The starting design is a nanobody modelled against a stress-response A/B barrel domain-containing protein from Thalassiosirophycidae, where it sits across a helix and the neighbouring loops.

Target sequence: MATVVDHIVLLKVRPDATDEEIKRLFDGTANLKAIPGVISITIGATFVEPWMGDRRGGYTHALSCRLESKEALKLYQDHELHTKFKMDCIVPILEGPLLAVDYESVVVVAGDSK

Starting nanobody: QVQLVESGGGLVQAGGSLRLSCGASGTGFRILLMGWYRQASGKQRELVASINAFGTTKYADSVKGRFTISRDNAKNTVYLQMNSLKPEDTAVYYCKAAVEYRQNILAYWGQGTQVTVSS

Predicted structure:
């Protein structure tokens, strides 16, 4: 089993953010896949279905980035693409503080078990 | 923690001018972006002007040529010079700052200052 690093960011996007600003957030996230050591990256709006309580804490969007290692995470955070993404896509749309967590994960590769 | 202190609002005749200021106080932070939003009664809040750490500015189309954003990095203060004011500029103006603090990105809003432009 391989150990990877997951980097999770919860965002409070301004209620008045435009569709263009949201599109830039999603497109900018996709550009980050080009950074060496990124295994996968996703972004999406949070949701509540009728059967759920609202547990979102005001967070409107979540970004999940899986990286090969802690070393890859440092290179990712220092990379010029990440700096540009932060300044162009994140900073303008924030309503309040973001929440970021990093943790090590064990990955079970399903392809070999099939 | 970062605190934002706004000033400069008030009542002014159409065609007049006002200058808003917003200072960011606190320690251990770096300003990434400061700017002004406004909200007229019953309307959605909208961006008026912003300036980032590189000096790049952005303006709403409705204020271009009339409003100028600037900053004083030594004082962590942003200014909005509002010229040729119109009744449509009447709103509560909010300062916003996005900062880097202890490797996190935080956003702060001022209390708001009323600008009223009489015809």

Every structure and binding outcome here is a computational prediction, and none comes from an assay. Residues are numbered sequentially along each chain, not by an antibody scheme.

The nanobody's Leu32 and Leu33 in CDR1, with Asn52 and Phe54 in CDR2, cover a hydrophobic helical patch formed by target Met87 and Val91. In CDR3, residues 105 to 107 follow the target loop from Leu94 to Leu98, Lys96 hydrogen-bonds to the target backbone, and Glu100 forms a salt bridge with target Lys86. Framework residues Tyr37, Arg45 and Trp109 meet the target's charged Arg14, Asp16 and Glu95. Each step edits the parent sequence, meaning the best nanobody so far.

What happens with valine in place of Leu32 and isoleucine in place of Phe54? Predicted affinity is far lower. Val32 still touches target Met87 and Val91, but Ile54 loses Met87, and the unedited Ile105 lets go of target Lys86 and Leu98. The smaller side chains may cover the helix too poorly to seat the nanobody.

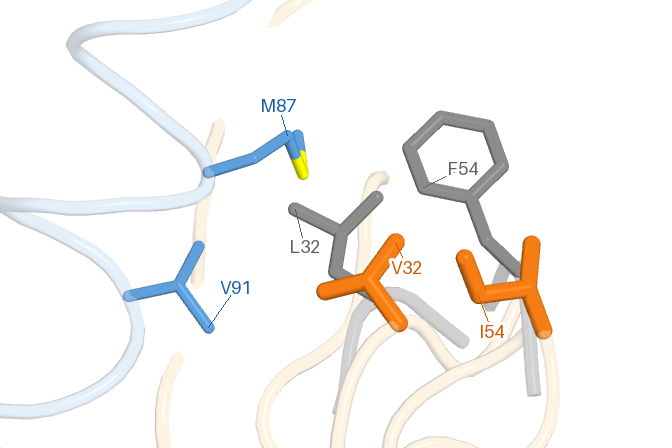
Valine in place of Leu32 and isoleucine in place of Phe54 near target Met87 and Val91, with old side chains gray, new ones orange and target residues blue. The close-ups each come from a single predicted structure, whose polar contacts are dashed; the text follows the consensus of the predictions, so the two can differ.

How about tyrosine in place of Phe54 and leucine in place of Ile105? Predicted binding is improved, and both edits enter the parent sequence. Tyr54 keeps an aromatic ring on target Met87. Leu105 trades target Val91 and Leu94 for Ile90, retaining Lys86 and the backbone hydrogen bond with Leu98. Leucine's branching may fit better here, though either edit could be responsible.

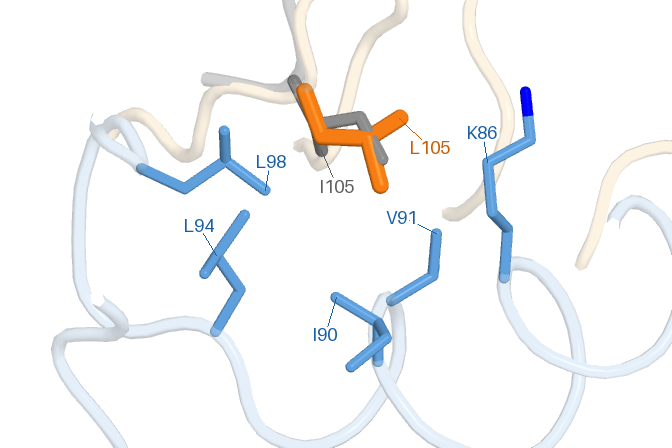
Leucine in place of Ile105, among target Lys86, Ile90, Val91, Leu94 and Leu98.

What comes of threonine in place of Leu33 and leucine in place of Tyr54? The design ranks far worse. Thr33 still meets target Val91, but Leu54 and Asn52 both lose target Met87, and Lys96 loses its hydrogen bond to the backbone of target Pro92. Leucine, like isoleucine, seems a poor substitute for a ring at 54.

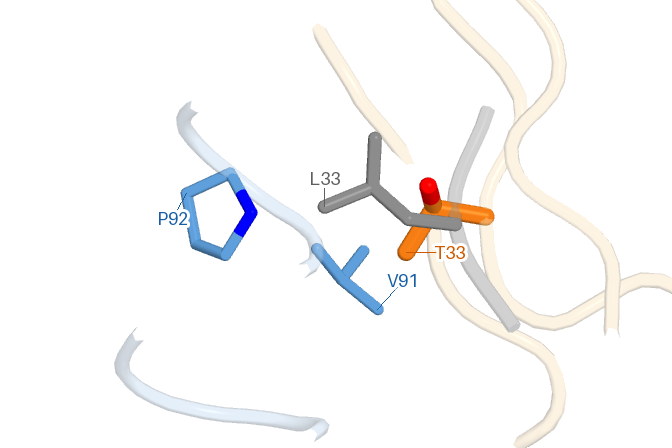
Threonine in place of Leu33, near target Val91 and Pro92.

How does the nanobody fare with asparagine in place of Leu33 and lysine in place of Leu105? It is predicted to bind far worse and cannot be placed reliably on the target. Both leucines rest on largely hydrophobic surface, where burying an amide or a charge is probably costly.

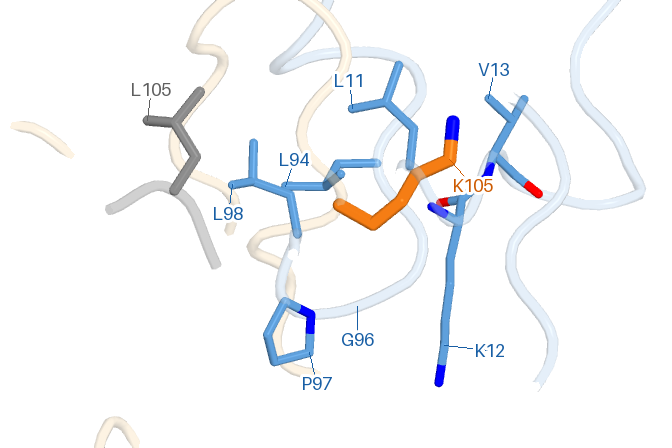
Lysine in place of Leu105, overlaid on the parent's pose near target Leu94, Pro97 and Leu98.

What about threonine in place of Lys58, in CDR2, and glycine in place of Ala107? Predicted binding is greatly reduced, with no dependable pose. Lys58 has no stable contact in this parent sequence, whereas Ala107 lies against target Leu94, Glu95 and Gly96. Losing that methyl group and loosening the backbone is the likelier cause, although the edits are not separated.

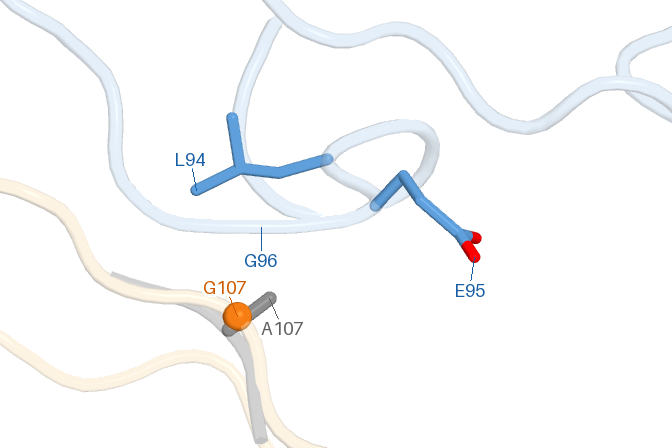
Glycine in place of Ala107, beside target Leu94, Glu95 and Gly96.

What does isoleucine in place of both Leu33 and Leu105 do? It is predicted to diminish binding sharply. Ile33 keeps target Val91, and Ile105 returns to its starting contacts, leaving target Ile90 for Val91 and Leu94. These contacts do not explain so large a drop.

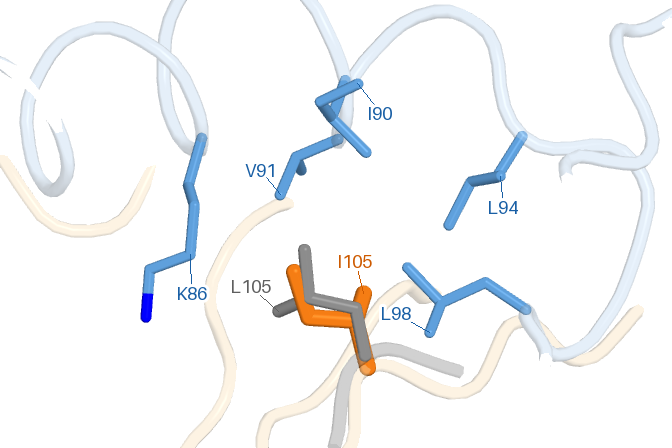
Isoleucine in place of Leu105, among target Lys86, Ile90, Val91, Leu94 and Leu98.

And valine in place of Ala98 with tyrosine in place of Leu106, both in CDR3? Predicted affinity is higher, and the parent sequence takes up both edits. Val98 stays on target Val91 and Tyr106 on target Pro97, although Lys96 loses its hydrogen bond to the Val91 backbone. Valine offers more hydrophobic surface, and aromatic rings stack well on proline, so either edit may help.

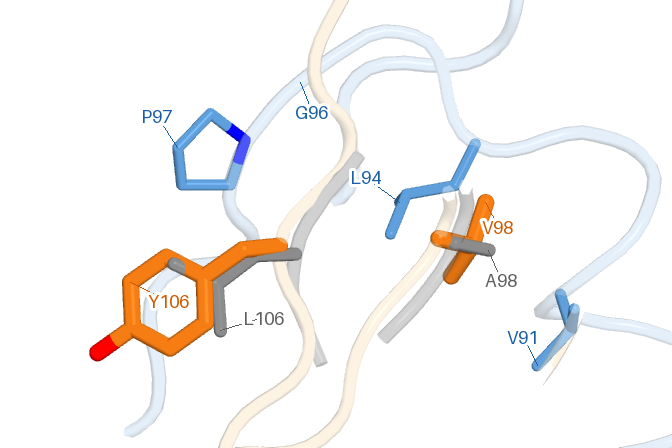
Tyrosine in place of Leu106 and valine in place of Ala98, near target Val91 and Pro97.

What follows from glycine in place of Leu32 and valine in place of Lys96? The variant ranks far worse, and its position on the target is uncertain. Glycine has no side chain to cover target Met87 and Val91, while valine cannot reproduce lysine's hydrogen bond to the backbone of target Leu94. Either loss could matter.

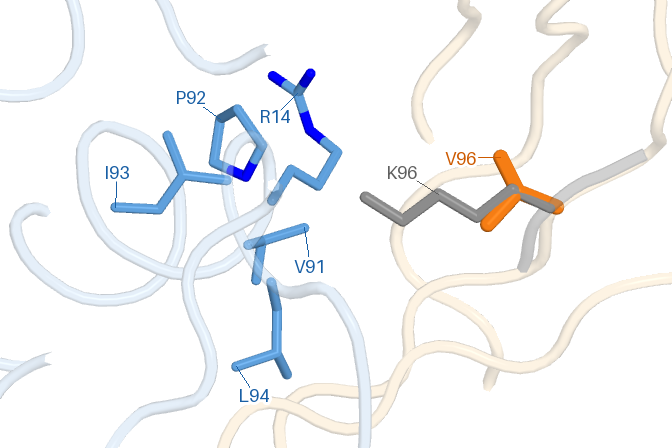
Valine in place of Lys96, overlaid on the parent's pose near target Arg14, Val91, Pro92 and Leu94.

What is the effect of phenylalanine in place of Leu32 and leucine in place of Lys58? Predicted affinity is much lower. Phe32 adds target Lys86 to its neighbours, but Leu58 gives up the salt bridge that lysine now makes with target Glu21. Framework Gln44 and Trp109 also lose their packing against target Asp16 and Arg14, respectively. The added contact apparently cannot offset these changes.

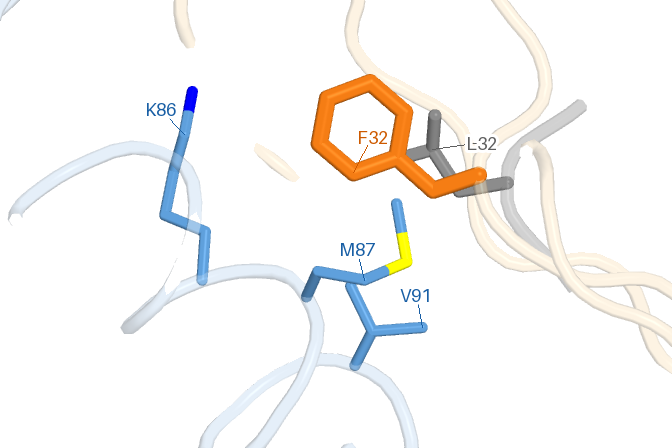
Phenylalanine in place of Leu32, beside target Lys86, Met87 and Val91.

Where do aspartate in place of Tyr54 and isoleucine in place of Leu105 lead? Predicted binding is reduced. Asp54 makes no lasting contact, plausibly because a short, charged side chain suits target Met87 poorly. Ile105 again misses target Ile90, although its backbone hydrogen bond with target Leu98 survives.

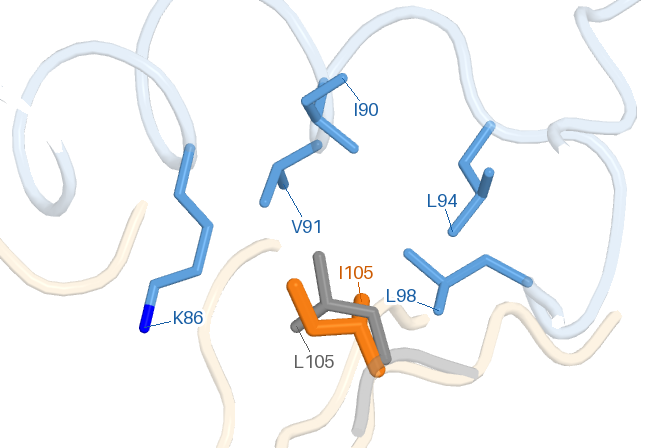
Isoleucine in place of Leu105, near target Lys86, Ile90, Leu94 and Leu98.

What happens with phenylalanine in place of both Leu32 and Tyr54? The design is predicted to bind much worse. Both positions keep their target partners, and Gln44 no longer rests against target Asp16. A ring may be too bulky at 32, or the hydroxyl at 54 may matter, but the contacts do not settle it.

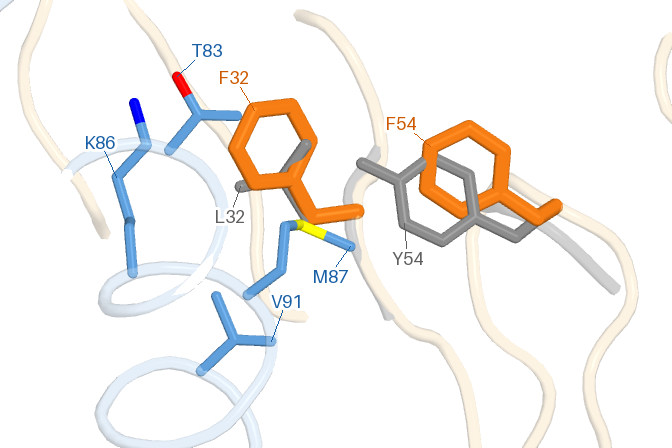
Phenylalanine in place of Leu32 and Tyr54, near target Thr83, Lys86, Met87 and Val91.

How about serine in place of Tyr54 and methionine in place of Tyr106? This pair ranks worse. Ser54 loses target Met87, and Met106 only grazes target Leu94 and Pro97. Both edits remove a broad ring, which probably lies against these side chains better than a small or flexible replacement does.

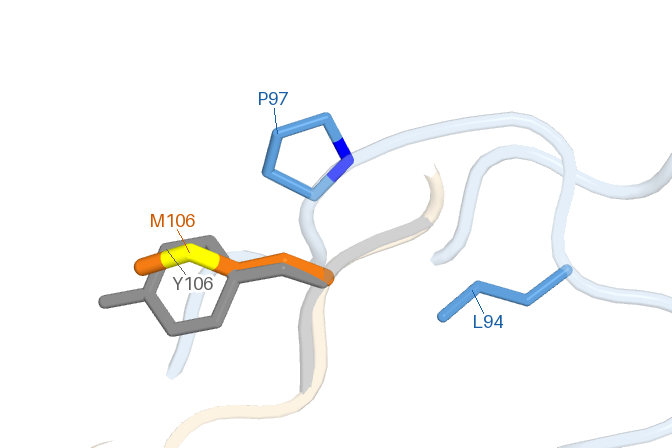
Methionine in place of Tyr106, beside target Leu94 and Pro97.

What results from phenylalanine in place of Leu32 with glycine in place of Ala107? Predicted binding is sharply reduced, leaving no trustworthy pose to inspect. The edits may disturb packing on the target's helix and loop together, and each has already appeared in a much lower-ranked design.

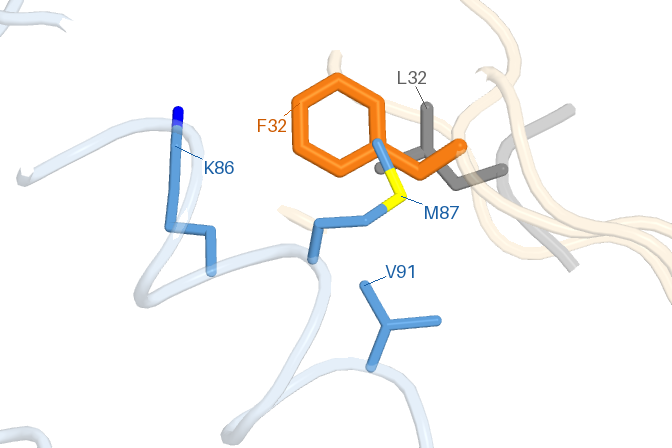
Phenylalanine in place of Leu32, with target Lys86, Met87 and Val91.

What of histidine in place of Tyr54 and arginine in place of Lys96? Predicted affinity is lower. His54 only brushes target Met87, and Lys58 loses its salt bridge with target Glu21. Arg96 adds hydrogen bonds to the backbone of target Val91 and Pro92, but also presses against the positively charged target Arg14. Repulsion or lost contacts may outweigh the new bonds.

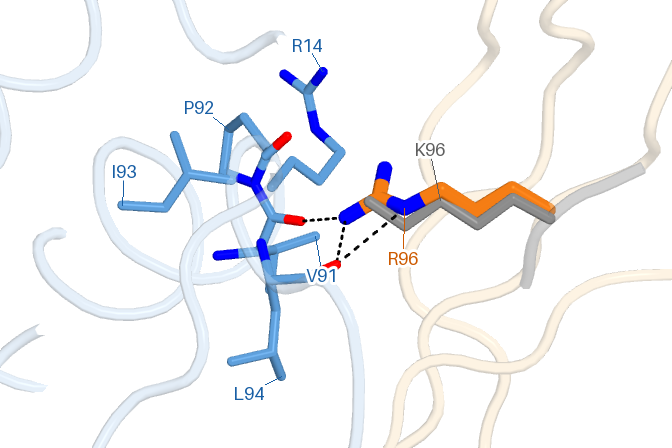
Arginine in place of Lys96, near target Arg14, Val91, Pro92 and Leu94.

How does the design respond to tyrosine in place of Leu32 and isoleucine in place of Val98? It ranks far worse, and no reliable arrangement emerges. Both positions touch target Val91 in the parent sequence, so enlarging them together may crowd the helix.

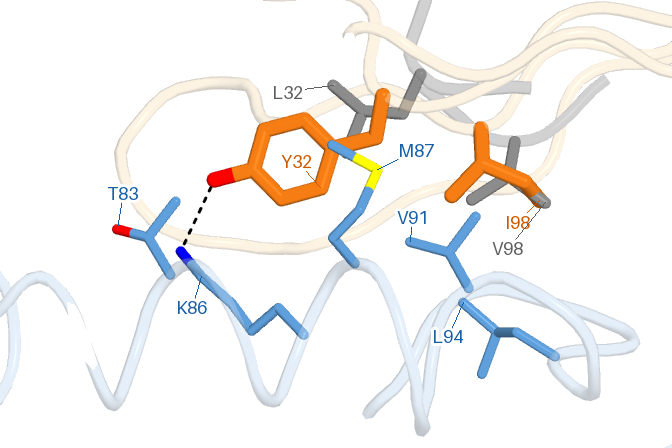
Tyrosine in place of Leu32 and isoleucine in place of Val98, near target Met87, Val91 and Leu94.

What about lysine in place of Arg30, in CDR1, and phenylalanine in place of Tyr106? Predicted binding is essentially unchanged, and the parent sequence stays. Arg30 lies near the like charge of target Lys86, whereas Lys30 has no consistent contact. Phe106 still rests on target Pro97, suggesting that the ring matters more there than the hydroxyl.

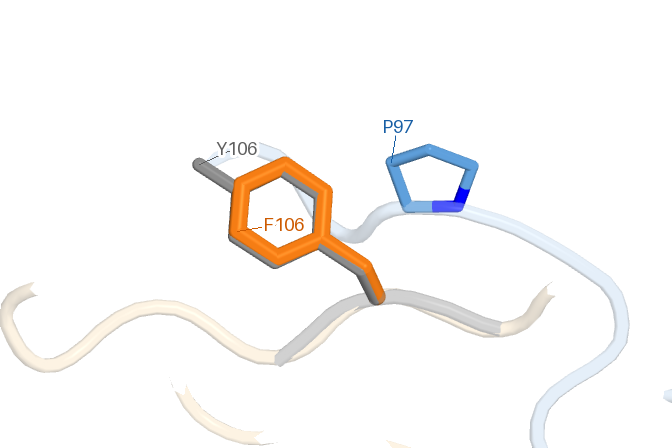
Phenylalanine in place of Tyr106, beside target Pro97.

What do histidine in place of Tyr54 and lysine in place of Ala107 bring? Together they are predicted to diminish binding greatly. His54 keeps target Met87, while Lys107 exchanges alanine's packing for a hydrogen bond to the backbone of target Leu94. The nanobody shifts, with Tyr37 losing target Arg14 and Gln44 losing target Asp16. There is probably too little room for lysine.

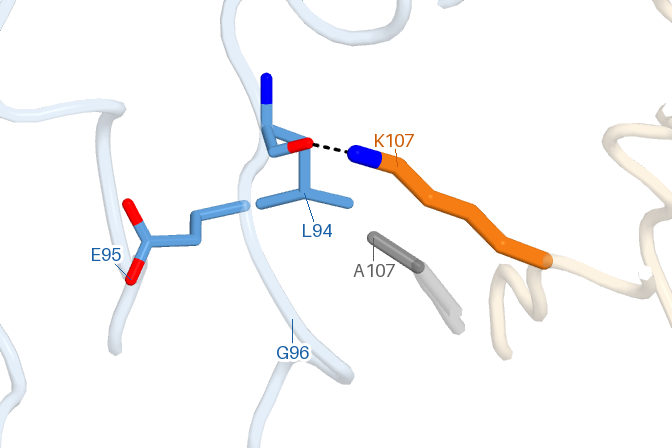
Lysine in place of Ala107, near target Leu94, Glu95 and Gly96.

What comes of tryptophan in place of Leu105 and glycine in place of Ala107? Predicted affinity is far lower. Trp105 additionally reaches target Val91 and Leu94 but loses the backbone hydrogen bond with Leu98, and Gly107 scarcely meets the target loop. Gln44 and Lys58 also lose target Asp16 and Glu21, respectively. The bulky ring, the flexible glycine or both may unseat CDR3.

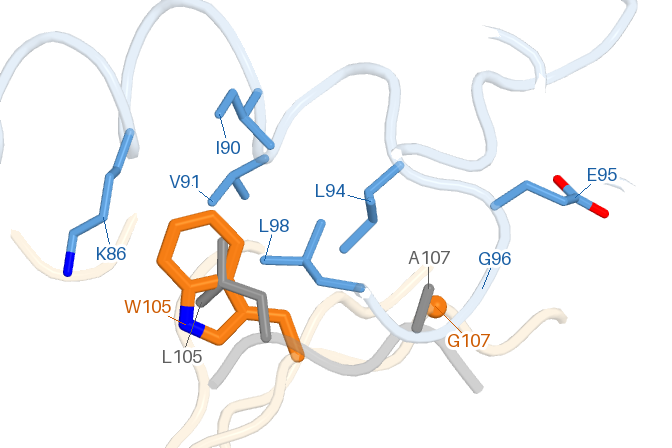
Tryptophan in place of Leu105 and glycine in place of Ala107, near target Ile90, Val91, Leu94, Gly96 and Leu98.

The best design overall carries tyrosine in place of Phe54, valine in place of Ala98, leucine in place of Ile105 and tyrosine in place of Leu106. It is predicted to bind far better than the start, with a confidently modelled interface.

Final nanobody: QVQLVESGGGLVQAGGSLRLSCGASGTGFRILLMGWYRQASGKQRELVASINAYGTTKYADSVKGRFTISRDNAKNTVYLQMNSLKPEDTAVYYCKAVVEYRQNLYAYWGQGTQVTVSS

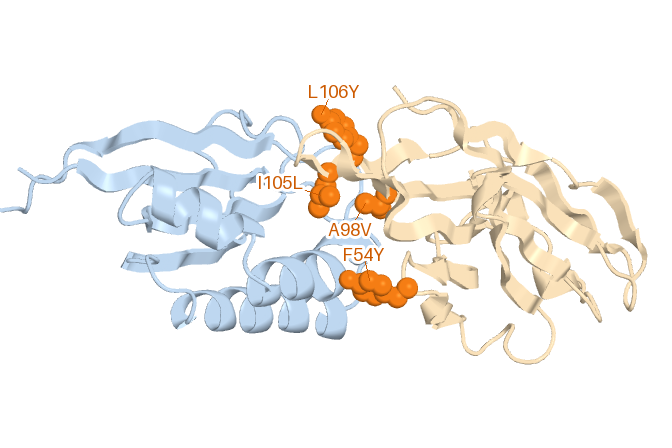
The final complex, with the target pale blue, the nanobody pale orange and side chains that differ from the start as orange spheres.

Against this target, the predictions favor closely fitted hydrophobic side chains: Leu32, Leu33 and Val98 around target Val91, tyrosine at 54 on target Met87, and leucine at 105, reaching target Ile90 while its backbone pairs with target Leu98. Along the loop they favor an aromatic ring at 106 on target Pro97 and alanine at 107. The preferred design also keeps its polar contacts through Tyr37, Gln44, Arg45, Lys58, Lys96, Glu100 and Trp109.

Because the edits come in pairs, preferences at single positions remain inferences. With that caution, the predictions favor avoiding rings or smaller residues at 32, replacements for Leu33, side chains without a six-membered ring at 54, charge or bulk at 105, and glycine or lysine at 107.